# Designing an antibody against acyl-coenzyme A thioesterase 13

A methionine on one helix of acyl-coenzyme A thioesterase 13 marks the site studied here, with nonpolar strand residues and an acidic stretch nearby. The binder is an antibody Fv, with residues numbered sequentially along each chain. Every structure and outcome below is a computed prediction, and none rests on a binding measurement.

Target sequence: MEWQMEEEEDQEVTLVSAAPEKVICEMKVEEQHANKTGTLHGGLTATLVDSISTMALLCSERGLPGVSVDMNITYMSPAKIGEEIVITAQILKQGRTLAFATVDLTNKATGKLIAQGRHTKHLGN

Starting antibody: VH: EVQLQESGAELVRPGTSVKMSCKAAGYNPSLLSIGWVKQRPGHGLEWIGDIIPFAGKANYNEKFKGKATLTADTSSSTAYMQLSSLTSEDSALYYCARRNLIFYHYFNYWGQGTLVTVSA VL: DIVMTQSPASLSASVGETVTITCRASENIDDELTWYQQKQGKSPQLLVYNADNLREGVPSRFSGSGSGTQFSLKINSLQPEDFGSYYCQHSDLLHITFGTGTKLEIK

Backbone model:
């Protein structure tokens, strides 16, 4: 008997657009994404900041994902179960060895900021 | 439901090339990569490379650079692998497999495999 | 490049026994370790991800453990459908490495 895949991972985070150094994704907050109070878990926000900024680097001409040097996240307002969020990653600067990115999480309906991350990555030699 | 459908078996001669396909059924491409894996009888699984369609980039196992060429057509949700300068060592079953690049770094869906037989 | 080494290469066991398969990474990979099962003539299937998380629908007699460089897959009370090949894998964004494989055969 083969195990059936129950997870629909392609429907958890969807790509809106991908351009060199800018990636926009969307996600609906569901129960598995939320903490006890029914809002988007801060750890998942950190994962989205890390992953989506790295996707923006993959879209750049060099395509180097790098390794994290520093990640700072400011949490401004909650995102509740049932709400849709927009995740916008942008590379602010890409030097030879360092890349600097921002990732904004905003409420899709209102445009208000949920969280903002800064991510510095070392691209290696 | 997500399904990966690979192209049919190939019987080819040494020194030629072969191109196989991997079609992902389901709605629109997203934050994924399509990997290709070689399996010869009595051997384990060997990663060839992967293609990241939304970025237009391919990564290769160094061992397969020059042997394999990975491409994708996002409009048809199809990834392709071409093997060049075929020898008997290229006779194998070739899987495509999909991984999500956000939360997971593992292959959660696999094709049925494309059997390539290189014979004089 | 990271090398993933499994042991044993093959293993004979009876239904009802408990077996353990190990996977060693050449350098620290934290918990970025995946286990696959491949039955004869079938595609590989995901069994465990992030070292110790069972995929939905995998029987609870399977368990993964480990971190860093040493990882194990344990199968309690073997069933007939558990015989086949098992592979560990490390994956990051740029690099994917399969383990050497373990063939689990009926004694």

That methionine, target M55, initially touches heavy-chain F54 in the CDR-H2 loop and L101 and I102 in CDR-H3. Each candidate is compared with the reference, the best design so far, beginning with the starting antibody.

## The light-chain edge and the acidic stretch

What happens when heavy-chain Y27L and Y104M join light-chain L94W? Predicted binding is essentially unchanged, and the reference stays. The heavy-chain replacements give up contacts with target Q11 and E9. The tryptophan keeps target P65 and adds L58, but light-chain L93 loses both, so gains and losses may cancel.

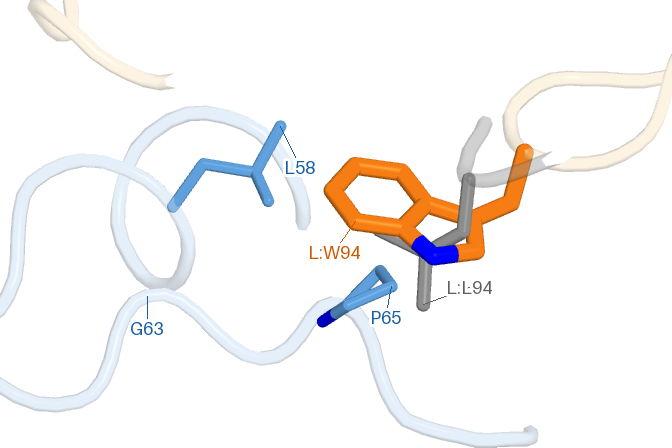
Light-chain L94W is shown with the old side chain in gray, the new one in orange, and target L58, G63 and P65 in blue. Throughout, dashed lines are the polar contacts of just the one model drawn; the discussion ignores those that don't recur across predictions.

How do light-chain E56Y and L93V fare? They are predicted to impair binding and are dropped. Valine touches target L58 and P65 as leucine did, and light-chain position 56 only grazes the target either way. The cost may lie elsewhere, as heavy-chain Y27 leaves target Q11 and heavy-chain K57 loses a hydrogen bond to the target L58 backbone.

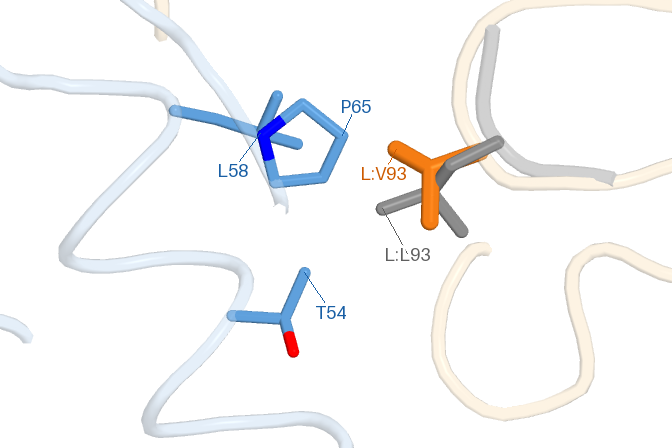
Light-chain L93V appears with target T54, L58 and P65.

What about heavy-chain S30K with Y109S? The pair is predicted to impair binding, so the reference stands. Heavy-chain position 30 stays marginal, while serine, presumably too short, loses the tyrosine's hydrogen bond to the target E7 backbone. The antibody also shifts and sheds other contacts.

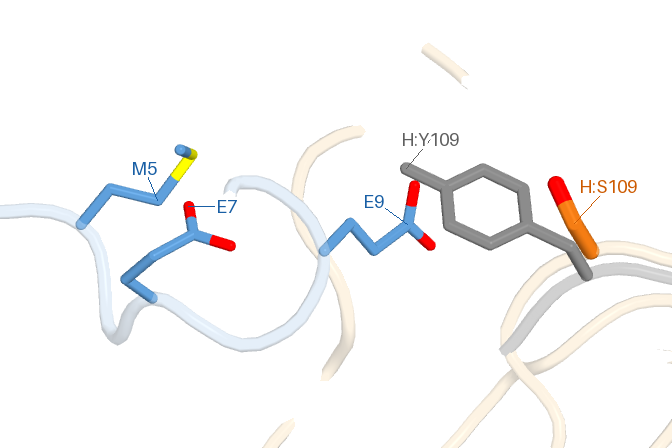
Heavy-chain Y109S is drawn with target M5, E7 and E9.

## Between the strands and the helix

What follows from heavy-chain L31F and light-chain L93Y? Binding is predicted to improve, and this candidate becomes the reference. In CDR-H1, leucine touched target V13, L15 and C25; phenylalanine keeps these and adds V23, I52 and M55. In CDR-L3, tyrosine retains target P65 and trades L58 for T54 and M55. The larger rings plausibly bury more nonpolar surface, though neither can take sole credit.

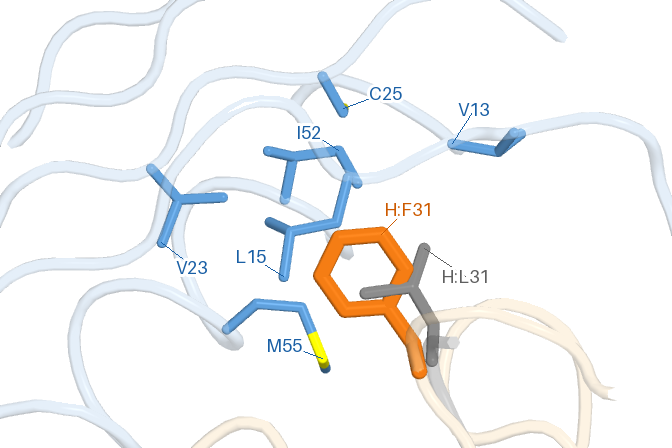
Heavy-chain L31F is shown among target V13, L15, V23, C25, I52 and M55.

How does the interface respond to heavy-chain F54L and L101F? These replacements are predicted to impair binding and are discarded. The new phenylalanine keeps target M55 and adds L58, but the new leucine lies against target L15 and S17 instead of M55 and C59. With the antibody displaced, heavy-chain F31 loses target V23. The original CDR-H2 ring may help seat its loop on the helix.

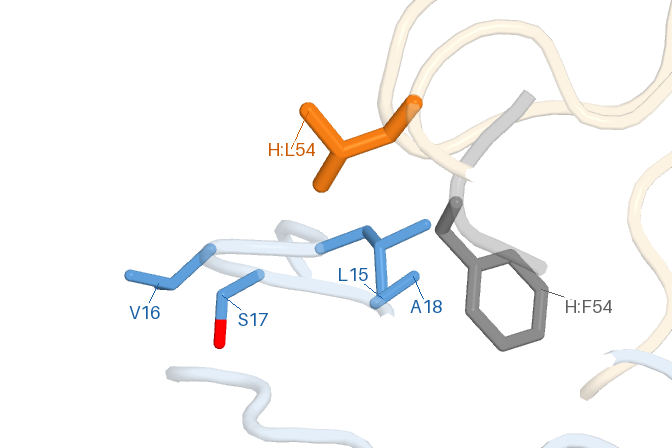
Heavy-chain F54L appears with target L15, V16, S17 and A18, the old binder overlaid on the new pose.

Do heavy-chain P29K and I102L make a difference? Predicted binding stays level, so neither is kept. Lysine, which has the backbone NH that proline lacks, forms a backbone-to-backbone hydrogen bond with target L15. Leucine preserves isoleucine's contacts with target V13, S51 and I52. Why the added bond brings no gain is unclear.

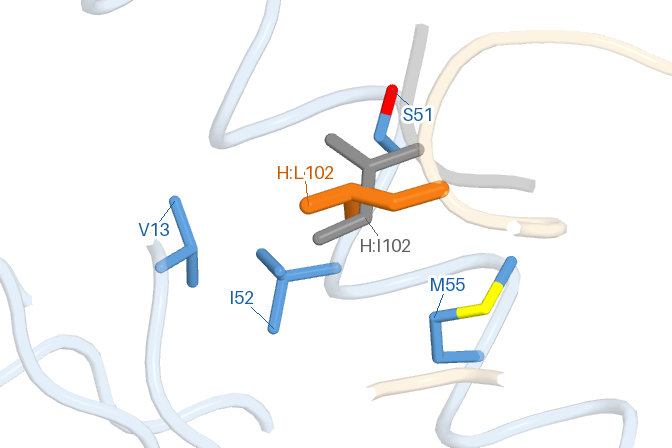
Heavy-chain I102L is drawn with target V13, S51, I52 and M55.

## The heavy-chain loops

What do heavy-chain N100I and L101K do? They are predicted to impair binding severely and are rejected. Asparagine only brushed target E9 and D10, whereas isoleucine lies against the acidic E6 and E7. Lysine gives up target M55 for a salt bridge with E9. The antibody moves, taking heavy-chain F31 off target V23 and C25, and the charge pair apparently cannot repay the lost packing.

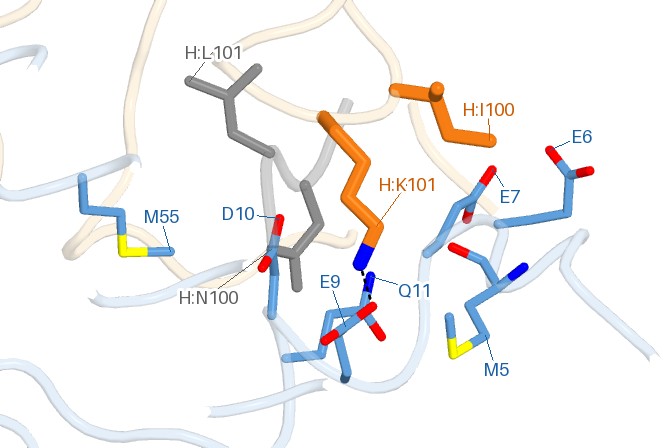
Heavy-chain L101K and N100I appear with target E6, E7, E9 and M55.

What if heavy-chain F31L accompanies I102L? This candidate is predicted to impair binding sharply, leaving the reference in place. In a shifted pose, heavy-chain L31 has no stable contact and L102 retains only target V13. Since I102L was tolerated alongside P29K, the lost ring is the likelier cause, although leucine did reach this patch in the starting antibody.

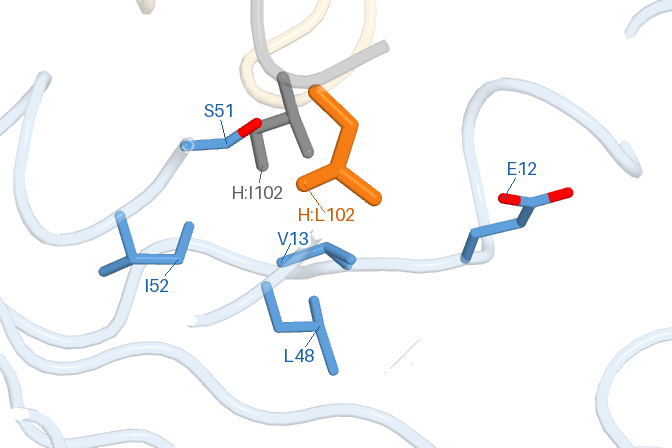
Heavy-chain I102L is shown with target V13, L48, S51 and I52.

Where do heavy-chain N100W and F103I lead, together with light-chain R55E? The combination is predicted to impair binding greatly and is set aside. Tryptophan reaches target M5, isoleucine exchanges phenylalanine's partners, target Q11 and V13, for D50, S51 and T54, and glutamate hardly engages. The rearrangement pulls heavy-chain F31 from target L15, V23 and C25, probably outweighing the new contacts.

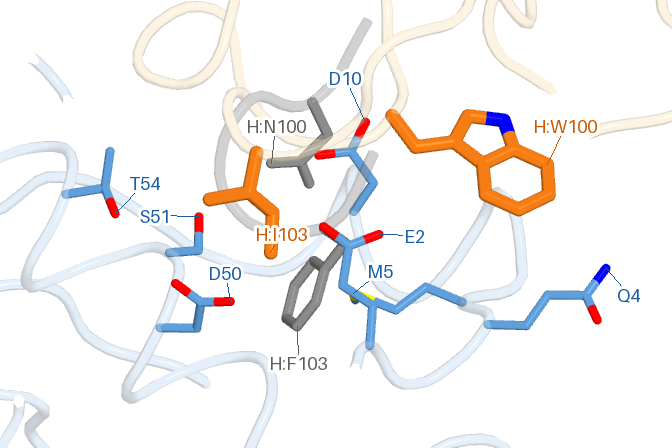
Heavy-chain F103I and N100W appear with target M5, D50, S51 and T54, the old binder overlaid on the new pose.

How do heavy-chain S30D, F31R and F54I compare? They are predicted to impair binding and go no further. Aspartate loses the hydrogen bond that serine makes to the target L15 backbone in this reference. Arginine finds no lasting partner, as might be expected of a charge facing a nonpolar patch. As the pose changes, isoleucine leaves target M55 and C59 for L15 and V16.

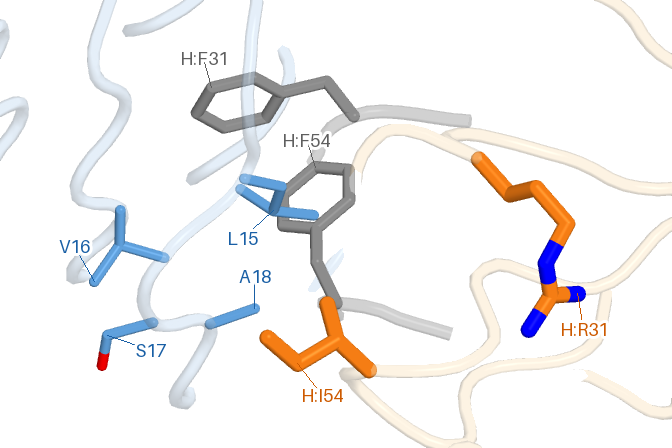
Heavy-chain F31R and F54I are drawn with target L15, V16, S17 and A18, the old binder superposed on the new pose.

What comes of heavy-chain P29H and L101Y with light-chain E56N? The set is predicted to impair binding, so the reference holds. Histidine gains a backbone bond with target L15, tyrosine adds target L58 to M55, and asparagine removes a negative charge near target E7. These changes look helpful and do not explain the result.

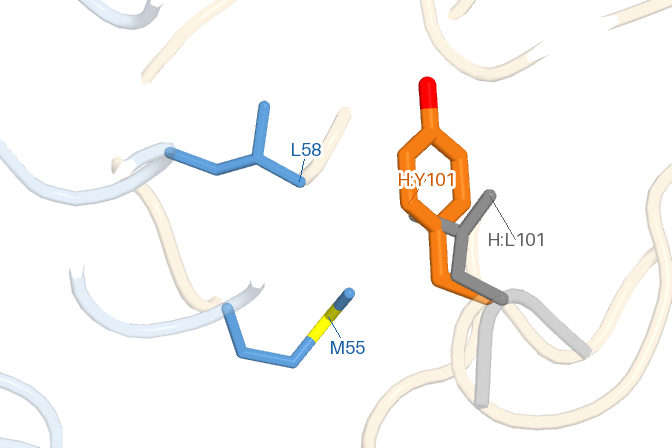
Heavy-chain L101Y is shown beside target M55 and L58.

What if heavy-chain P29K and I102L return with F103Y? Together they are predicted to improve binding, and all three enter the reference. Lysine bonds to the target L15 backbone and touches T14. Leucine keeps target V13, S51 and I52, though the hydrogen bond to S51 disappears in the adjusted pose. Where phenylalanine rested against target Q11 and V13, tyrosine contacts E9 and hydrogen-bonds to the backbones of E9 and V13. The other two replacements were neutral as a pair, which points to the added hydroxyl, at least in their company.

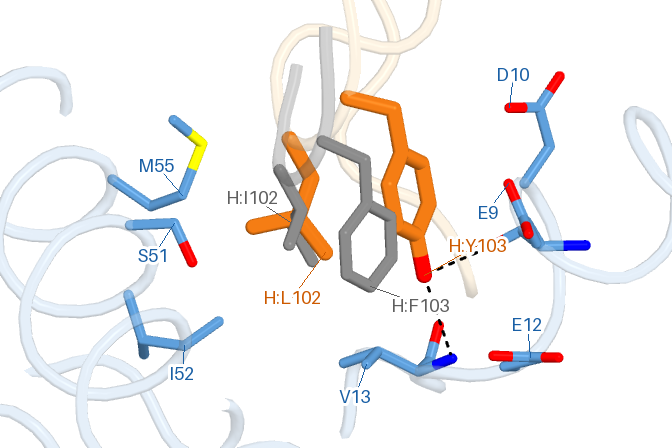
Heavy-chain F103Y and I102L appear with target E9, V13, S51 and I52.

## CDR-H3 and its neighbors

How does heavy-chain Y104W do with light-chain R55S and L94Y? This candidate is predicted to impair binding and is not retained. Tryptophan loses a faint contact with target D10, and light-chain position 55 remains unengaged. Tyrosine keeps target P65 and adds L58 and G63, including a bond to the G63 backbone. The antibody shifts, but the contacts offer no clear reason for the decline.

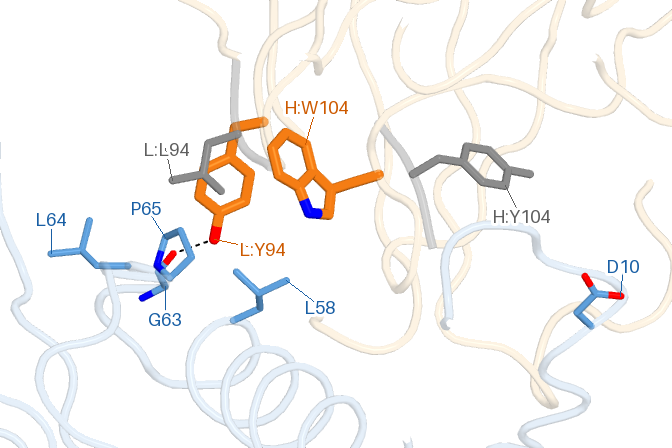
Light-chain L94Y and heavy-chain Y104W are drawn with target D10, L58, G63 and P65.

What is the effect of heavy-chain N100Y, L102H and Y103N? They are predicted to impair binding markedly, and the reference remains. The new tyrosine stays peripheral, histidine leaves target V13, S51 and I52 for M5, and asparagine loses the bonds to the target E9 and V13 backbones. The loop seems to need both nonpolar packing and reach, and the displaced heavy-chain L101 also loses target M55.

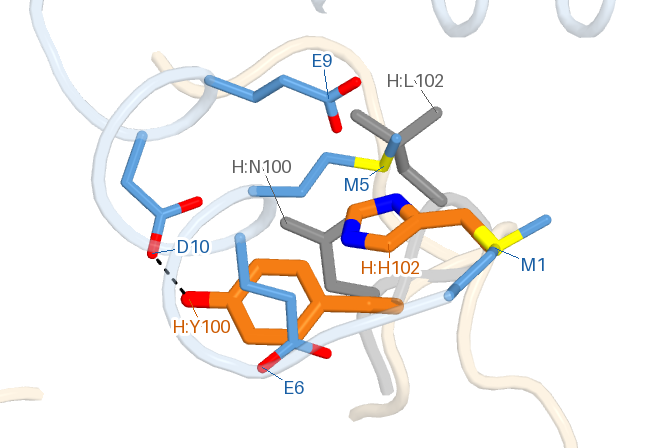
Heavy-chain L102H and N100Y appear with target M5, E6, E9 and D10, the old binder overlaid on the new pose.

What do heavy-chain F31N and Y109R bring alongside light-chain E56N? These replacements are predicted to impair binding strongly and are dropped. Arginine turns a hydrogen bond with target E7 into a salt bridge, and light-chain N56 bonds to target E8. However, the pose changes and heavy-chain N31 keeps none of the ring's contacts with target L15, V23, C25, I52 and M55. Polar gains at the edge again appear unable to replace nonpolar packing.

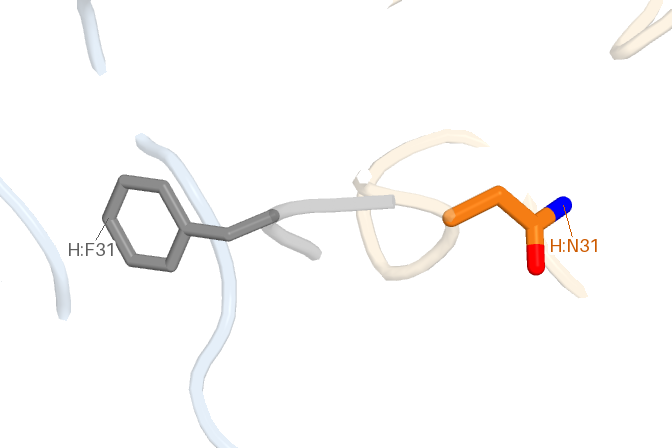
Heavy-chain F31N is shown with the old binder overlaid on the new pose and no target residue near enough to draw.

## The whole interface

The best design carries heavy-chain P29K, L31F, I102L and F103Y with light-chain L93Y. It is predicted to bind far better than the starting antibody, and its interface is modelled with confidence.

Final antibody: VH: EVQLQESGAELVRPGTSVKMSCKAAGYNKSFLSIGWVKQRPGHGLEWIGDIIPFAGKANYNEKFKGKATLTADTSSSTAYMQLSSLTSEDSALYYCARRNLLYYHYFNYWGQGTLVTVSA VL: DIVMTQSPASLSASVGETVTITCRASENIDDELTWYQQKQGKSPQLLVYNADNLREGVPSRFSGSGSGTQFSLKINSLQPEDFGSYYCQHSDYLHITFGTGTKLEIK

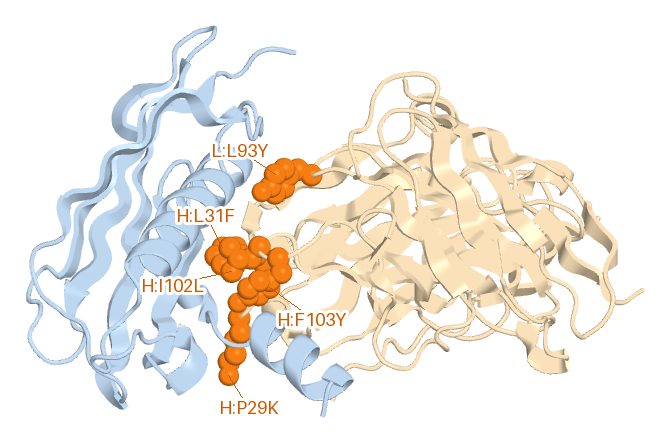
The final complex shows the target in pale blue and the antibody in pale orange, with side chains that differ from the start as orange spheres.

The predictions favor nonpolar cover around target M55: phenylalanines at heavy-chain 31 and 54 spanning strands and helix, leucine at heavy-chain 101, and leucine or isoleucine at 102. Tyrosine at light-chain 93 extends that cover toward target P65. Around it, they favor hydrogen bonds to the target backbone, especially from tyrosine at heavy-chain 103, with heavy-chain K29 and K57 supplying others and Y109 holding target E7.

They argue against smaller or charged residues at heavy-chain 31, aliphatic ones at 54, and polar ones at 101 or 102. Candidates with rings at heavy-chain 101 or bulkier residues at 100 also fare poorly, though all these warnings come from combined replacements. Above all, the predictions favor keeping the nonpolar center packed over trading it for salt bridges to the acidic stretch.